The target is a PemK-like protein from Desulfitobacteriaceae. Its binding site combines an exposed strand edge with a patch of aromatic and leucine side chains, bordered by charged residues.

Target sequence: MIRMEFSVGDIFWLDVEFEDDSFSSKRRPSIIVGGTADELFVLVSTTSQPPSNSSSYYDQFKIPILNWRNNGFTKPSWVKGLFLLRYSSEYLISVVKPEDYIIKMDENSFNYLVNELEIIHGRNK

The starting minibinder, 66 residues long: MILVEIEIFRDERGELQFEIRVGDGVSDERLLRILEALLEEAEDRGNRRAYRQVMRKYEEVKRRLQ

The two are predicted to dock like this:
């Protein structure tokens, strides 16, 4: 629908679209953490795989989602904070439908998430 | 300073593209670890095109470190 609106803190399902092989796309909850409604959004994706003591560089940037149950998650989850995902609003409108919307993250949990992302990505502040 | 950012968009032919941006001043050693993490993400997403693109950059950086 062309009137789909996105705002900071929104959580919704997002599929992986460009798979060249057999069906292996996966739906992941994603959170809008920045940007404007008219032009460009910064998102982070989530996982239910907790960080481990493995040598994976990936795991050191997982951020726990506080109050995950109240934020629409069915089990403990983490933000994959190493990657910031930038999408145009035009692209998001084309792939996210109203039924993919989950909830708006509560203010305290969102503030924690943003502070942790700023530590990872904006160290000089 | 952004450590890693992935821009996702459709080009003029309608094909989905992504561009990986890594923060200024990241050493080749750290870049190699970041690229390993990107391979894990591409594998988790089942994105074979992304996997190949990241693998090619990974091999390039690896050669610079030898």
């Amino acid at each position: 629908m062309i009137r789909m609106e996105f705002s900071v803190g929104d959580i919704f399902w997002l599929d992986v679209e460009f798979e060249d092989d057999s069906f292996s796309s996966k739906r992941r909850p994603s959170i809008i953490v920045g940007g404007t409604a008219d032009e460009l959004f910064v998102l982070v994706s989530t996982t239910s795989q907790p960080p481990s003591n493995s040598s994976s560089y990936y795991d050191q940037f997982k951020i726990p989602i506080l109050n995950w149950r109240n934020n629409g998650f069915t089990k403990p989850s983490w933000v994959k904070g190493l990657f910031l995902l930038r999408y145009s609003s035009e692209y998001l409108i084309s792939v996210v439908k109203p039924e993919d919307y989950i909830i708006k993250m509560d203010e305290n949990s969102f503030n924690y998430l943003v502070n942790e992302l700023e530590i990872i990505h904006g160290r000089n502040k | 300073m952004i450590l890693v950012e992935i821009e996702i968009f459709r080009d003029e032919r309608g094909e989905l593209q992504f561009e990986i941006r890594v923060g200024d001043g990241v050493s080749d050693e750290r870049l190699l670890r970041i690229l390993e993490a990107l391979l894990e993400e591409a594998e988790d997403r089942g994105n074979r095109r992304a996997y190949r693109q990241v693998m090619r950059k990974y091999e390039e950086v690896k050669r610079r470190l030898q």

All structures and outcomes here come from computation, so each verdict reflects a calculated interface score, with no experiment behind it.

In the starting model, binder residues V4, I6 and I8 pair their strand with the backbone of target L84 and R86. The binder's first helix lies across target Y57, Y58 and F83, and its E41 and D44 meet a basic cluster of target K26, R28 and K80. Each variant is made from and compared with the current lead, initially this design.

L16D, on the binder's second strand, scores about level with the current lead. The leucine rests against target F18 and Y91, and aspartate keeps both contacts while adding a hydrogen bond to Y91. That bond may only offset the cost of putting a charge beside aromatic rings. The mutation is not kept.

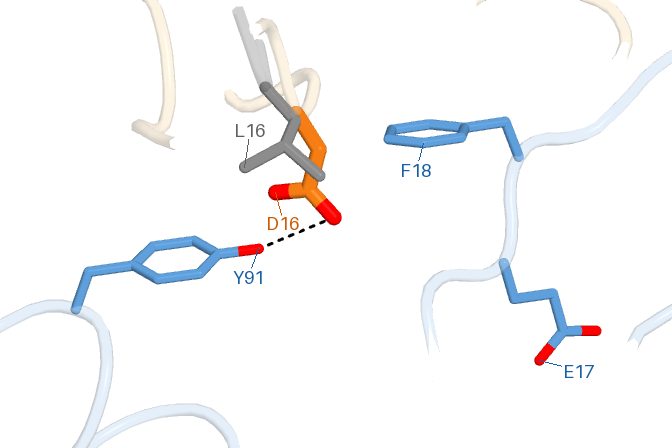
L16D beside target E17, F18 and Y91, with the old side chain in gray, the new one in orange and target residues in blue. Each close-up shows one of several predicted models, with close polar atoms joined by dashes; the text goes by what most predictions agree on, which may be fewer bonds.

R45W, in the first helix, leaves the score essentially unchanged. Arginine lies against target V16, whereas tryptophan only grazes F18, S24 and the basic cluster. Binder E41 gains packing against target K80 while binder N47 loses target F18, plausibly an even trade. R45 stays.

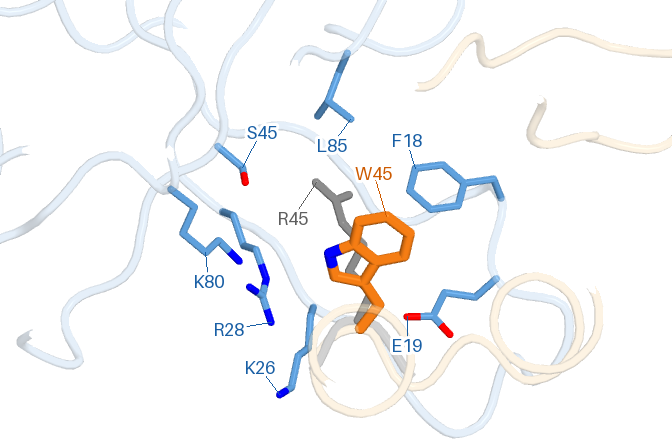
R45W with target F18, K26, R28 and K80.

I34L is inferior by the score. The isoleucine, in the first helix, sits against target Y57, and with leucine the binder can no longer be placed with confidence. The two side chains are equal in size and similarly hydrophobic, so shape may be what matters.

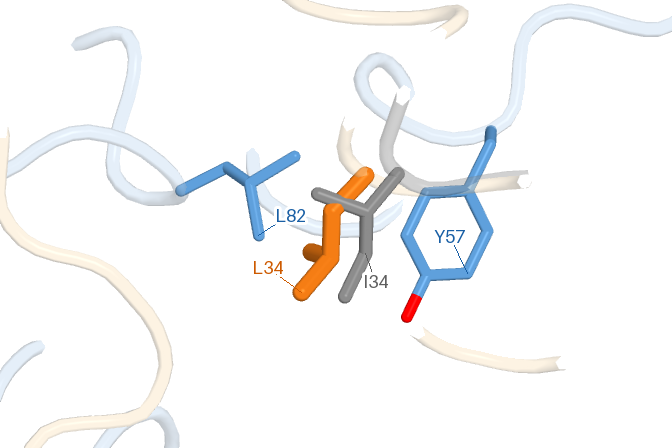
I34L near target Y57 and L82.

I34Y also scores as inferior to the current lead. A tyrosine could in principle stack on target Y57, but no reliable complex emerges. Together with the leucine result, this suggests that the compact, beta-branched isoleucine suits that ring.

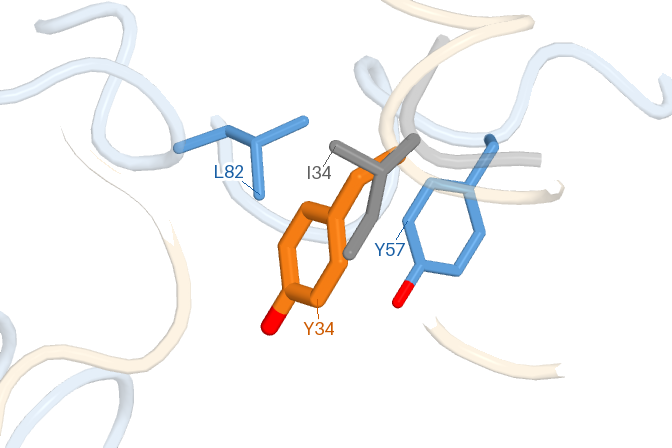
I34Y near target Y57 and L82.

With A37M, one helical turn along, the score is inferior. Alanine tucks against target Y58 and F83, while the methionine variant has no dependable binding geometry. The helix probably runs too close to these rings to admit a long side chain.

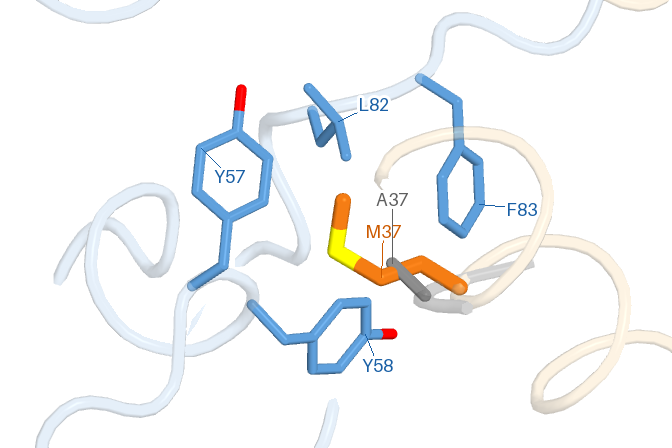
A37M among target Y57, Y58, L82 and F83.

V4L, on the first strand, gives an inferior variant by the score. Valine contacts target L82 and F83 while its backbone hydrogen-bonds to L84. Leucine's extra carbon might disturb that pairing, though the model is too uncertain to show it.

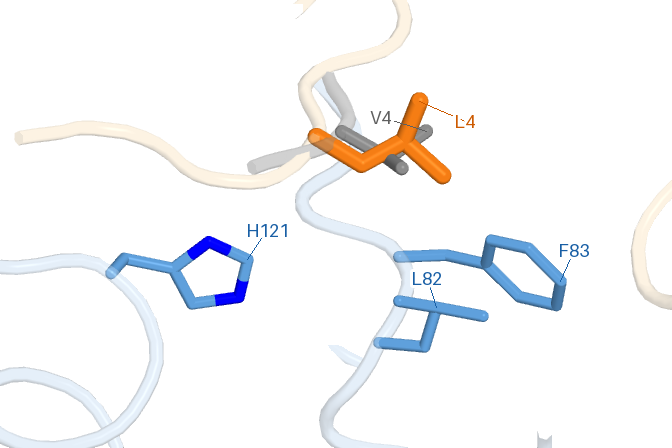
V4L beside target L82, F83 and H121.

The score rates E41I inferior. This binder glutamate hydrogen-bonds to target Y58, forms a salt bridge with K80, and leans on Y58 and F83. Isoleucine can supply neither polar interaction, a likely reason that the variant finds no convincing placement.

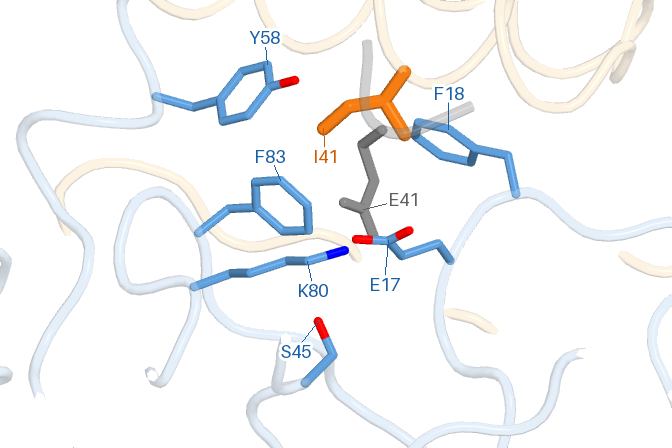
E41I with target Y58, K80 and F83.

A37R comes out inferior by the score. Alanine's fit against target Y58 and F83 gives way to an uncertain complex. Arginine and methionine differ in charge but are both long, which points to size as the shared problem.

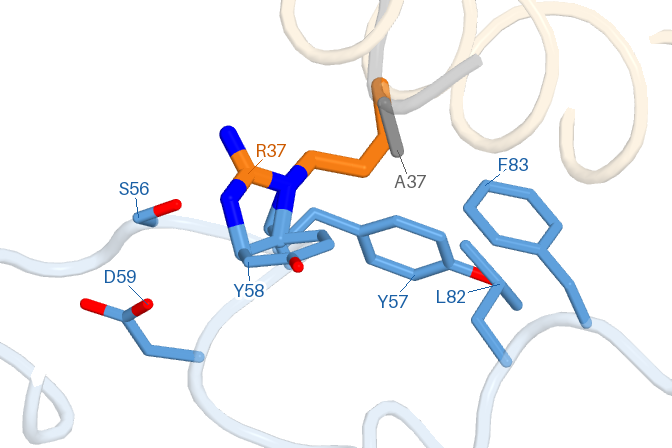
A37R among target Y57, Y58, D59 and F83.

L38M, in the first helix, is inferior to the current lead by the score. Leucine makes a hydrophobic contact with target F83, and methionine yields no trustworthy arrangement to compare. A flexible, unbranched chain may support that contact less well. The starting design remains the current lead.

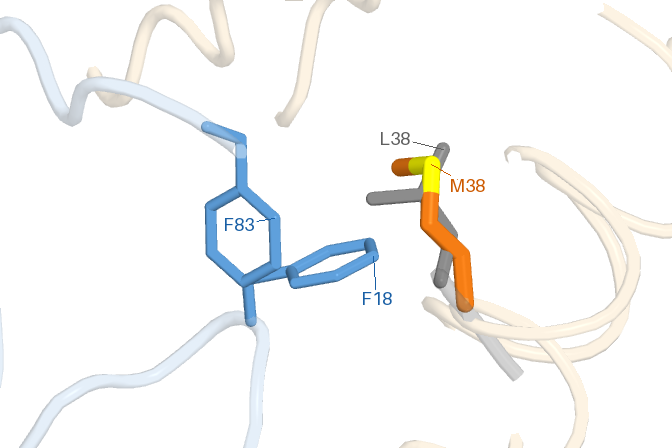
L38M near target F18 and F83.

E40R is far superior by the score. The glutamate, in the first helix, only brushes target S56 and Y58, whereas arginine lies against Y58 and forms a salt bridge with D59. Elsewhere, target F18 trades contact with binder L16 for binder R45. The gain probably comes from replacing a negative charge near D59 with a positive one, on a chain long enough to cover the tyrosine too. This variant becomes the current lead.

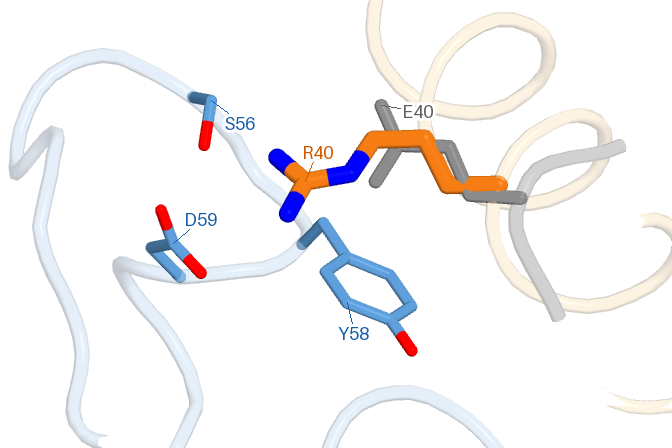
E40R with target S56, Y58 and D59.

R40D makes the score far inferior. Aspartate cannot replace arginine's salt bridge to target D59, is much shorter for reaching Y58, and leaves the binder's position unresolved. Both acids tried here trail arginine, supporting the idea that this spot prefers positive charge.

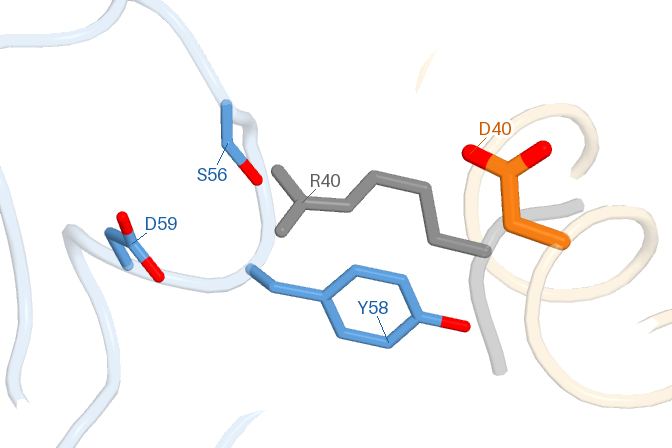
R40D with target S56, Y58 and D59.

By the score, R45Y is far inferior. In the current lead, binder R45 touches target V16 and F18, and with tyrosine there is no reliable model of the complex. Tryptophan was tolerated here before E40R, so bulk or aromaticity alone is an unlikely cause. The contacts do not explain the difference.

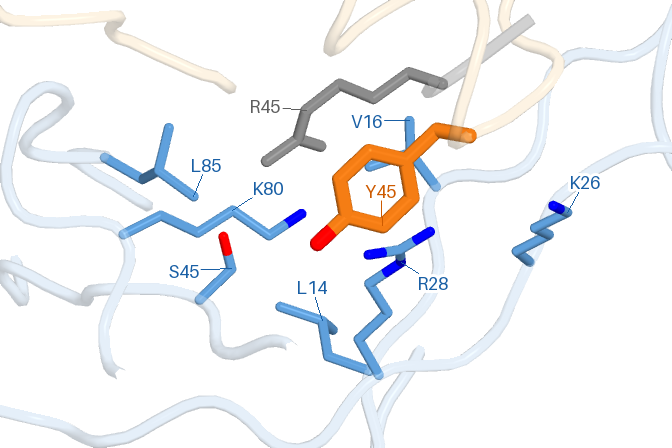
R45Y beside target V16, K26, R28 and K80.

L38F proves far inferior by the score. Leucine's contact with target F83 is replaced by an uncertain fit, with no evidence of useful ring stacking. Since methionine also loses ground, the position seems to need leucine's shape, either for the interface or for the binder's own core.

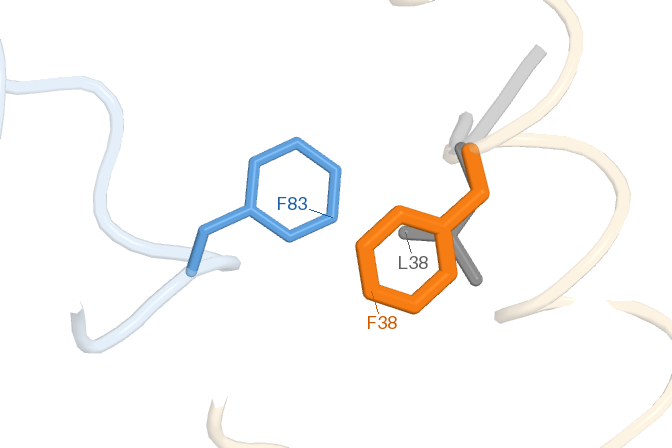
L38F next to target F83.

I2Y, in the binder's N-terminal loop, is superior by the score. Isoleucine rests on target L84, while tyrosine only skims L84 and H121. Binder E5 gains packing against target L84, but other contacts go, including binder M1's backbone hydrogen bond to target H121 and binder R30's packing against target Y57. These shifts do not clearly explain the improvement. The current lead now carries I2Y/E40R.

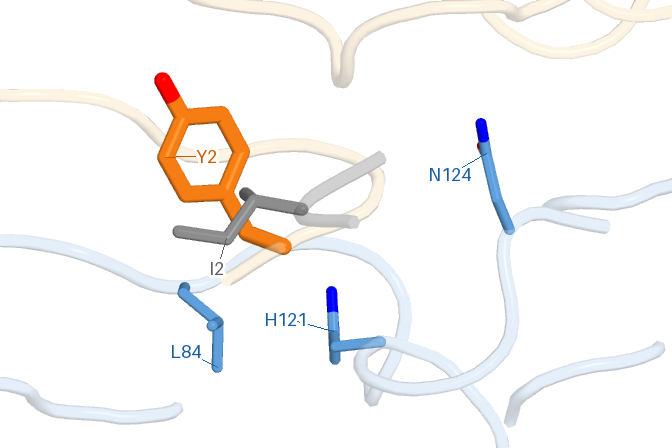
I2Y near target L84, H121 and N124.

R30E, early in the first helix, earns a superior score. Arginine hydrogen-bonds to target Y57. Glutamate does the same, also packs against the ring, and adds a salt bridge to target R123. Matching that positive neighbour is the likely benefit, and the current lead becomes I2Y/R30E/E40R.

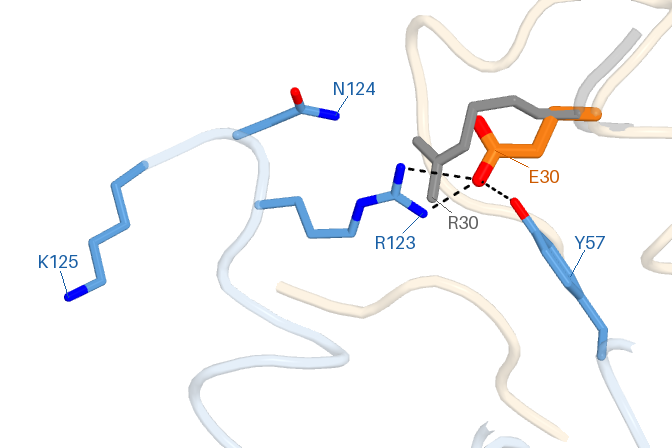
R30E with target Y57, R123, N124 and K125.

A37V is far inferior by the score. In the current lead, alanine sits against target Y57 and Y58, while valine contacts Y58, L82 and F83. Some packing appears elsewhere, but binder R40 loses its packing against target Y58, binder V4 loses target L82, and binder R33 loses a hydrogen bond to the target's S55 backbone. Even a small increase in bulk seems to shift the helix at its neighbours' expense.

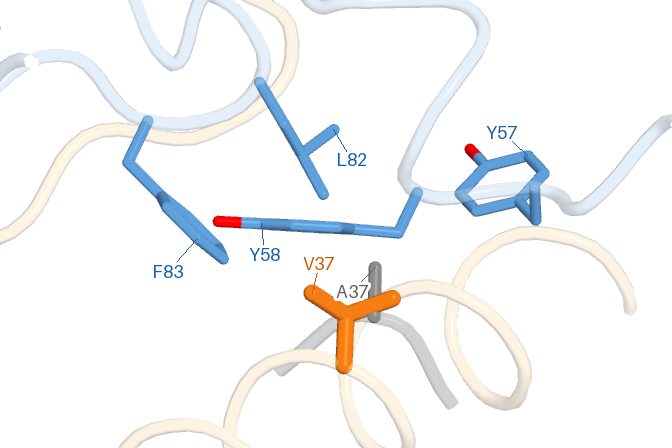
A37V among target Y57, Y58, L82 and F83.

The score for R48A, in the second helix, is far inferior. Arginine lies against target D20, and alanine makes no lasting contact. Binder Y2 and R45 pick up contacts, but binder R33 loses its bond to target S55 and binder A37 loses target Y57. A long, positive side chain beside that acidic loop may help seat the whole binder, although no salt bridge is modelled there.

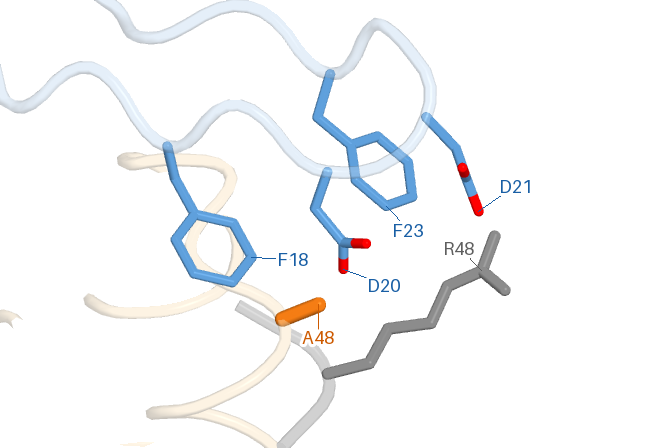
R48A near target F18, D20, D21 and F23.

A37L scores as far inferior to the current lead. Where alanine nestles against target Y57 and Y58, leucine gives no credible docked structure. As with methionine, arginine and valine, crowding is the simplest reading.

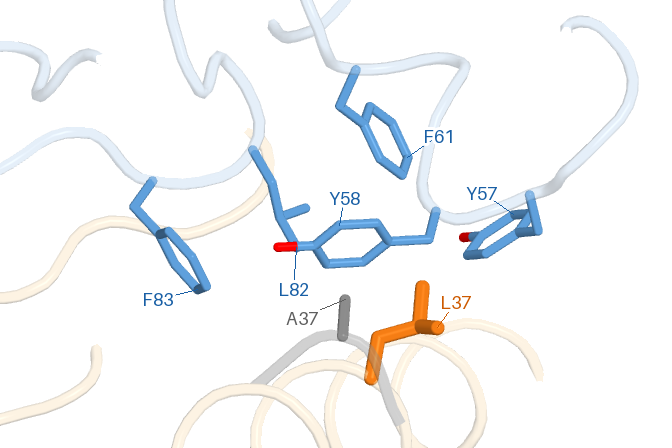
A37L among target Y57, Y58, F61, L82 and F83.

The best design overall is I2Y/R30E/E40R, which is far superior to the start by the score and has a confidently predicted interface.

Its sequence: MYLVEIEIFRDERGELQFEIRVGDGVSDEELLRILEALLREAEDRGNRRAYRQVMRKYEEVKRRLQ

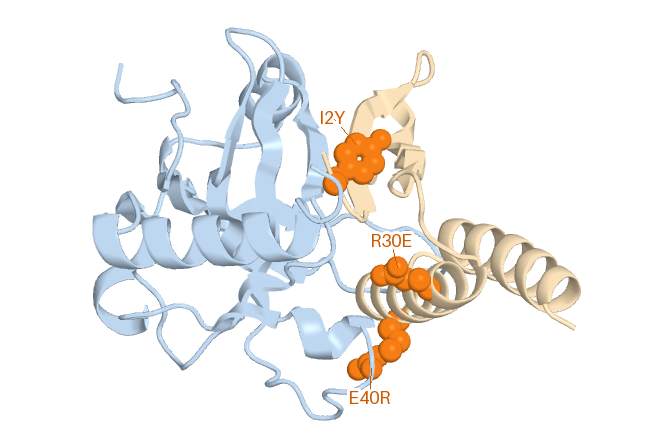
The whole final complex, with the target in pale blue, the binder in pale orange and the I2Y/R30E/E40R side chains as orange spheres.

For this target, the predictions favor a binder that pairs a strand with the backbone of target L84 and R86, here through V4, I6 and I8, and lays a closely fitting helix over target Y57, Y58 and F83. On the binder, that fit is best served by valine at 4, isoleucine at 34, leucine at 38 and a small alanine at 37. Tyrosine is preferred to isoleucine at 2, for unclear reasons.

Around this core, the predictions favor complementary charges: binder R40 against target D59, binder E30 against target R123, binder E41 and D44 at the target's basic cluster, and binder R48 beside target D20. They argue against enlarging binder position 37, putting an acid at 40 or tyrosine at 45, removing the charged side chains at 41 and 48, and assuming that similar hydrophobic residues are interchangeable.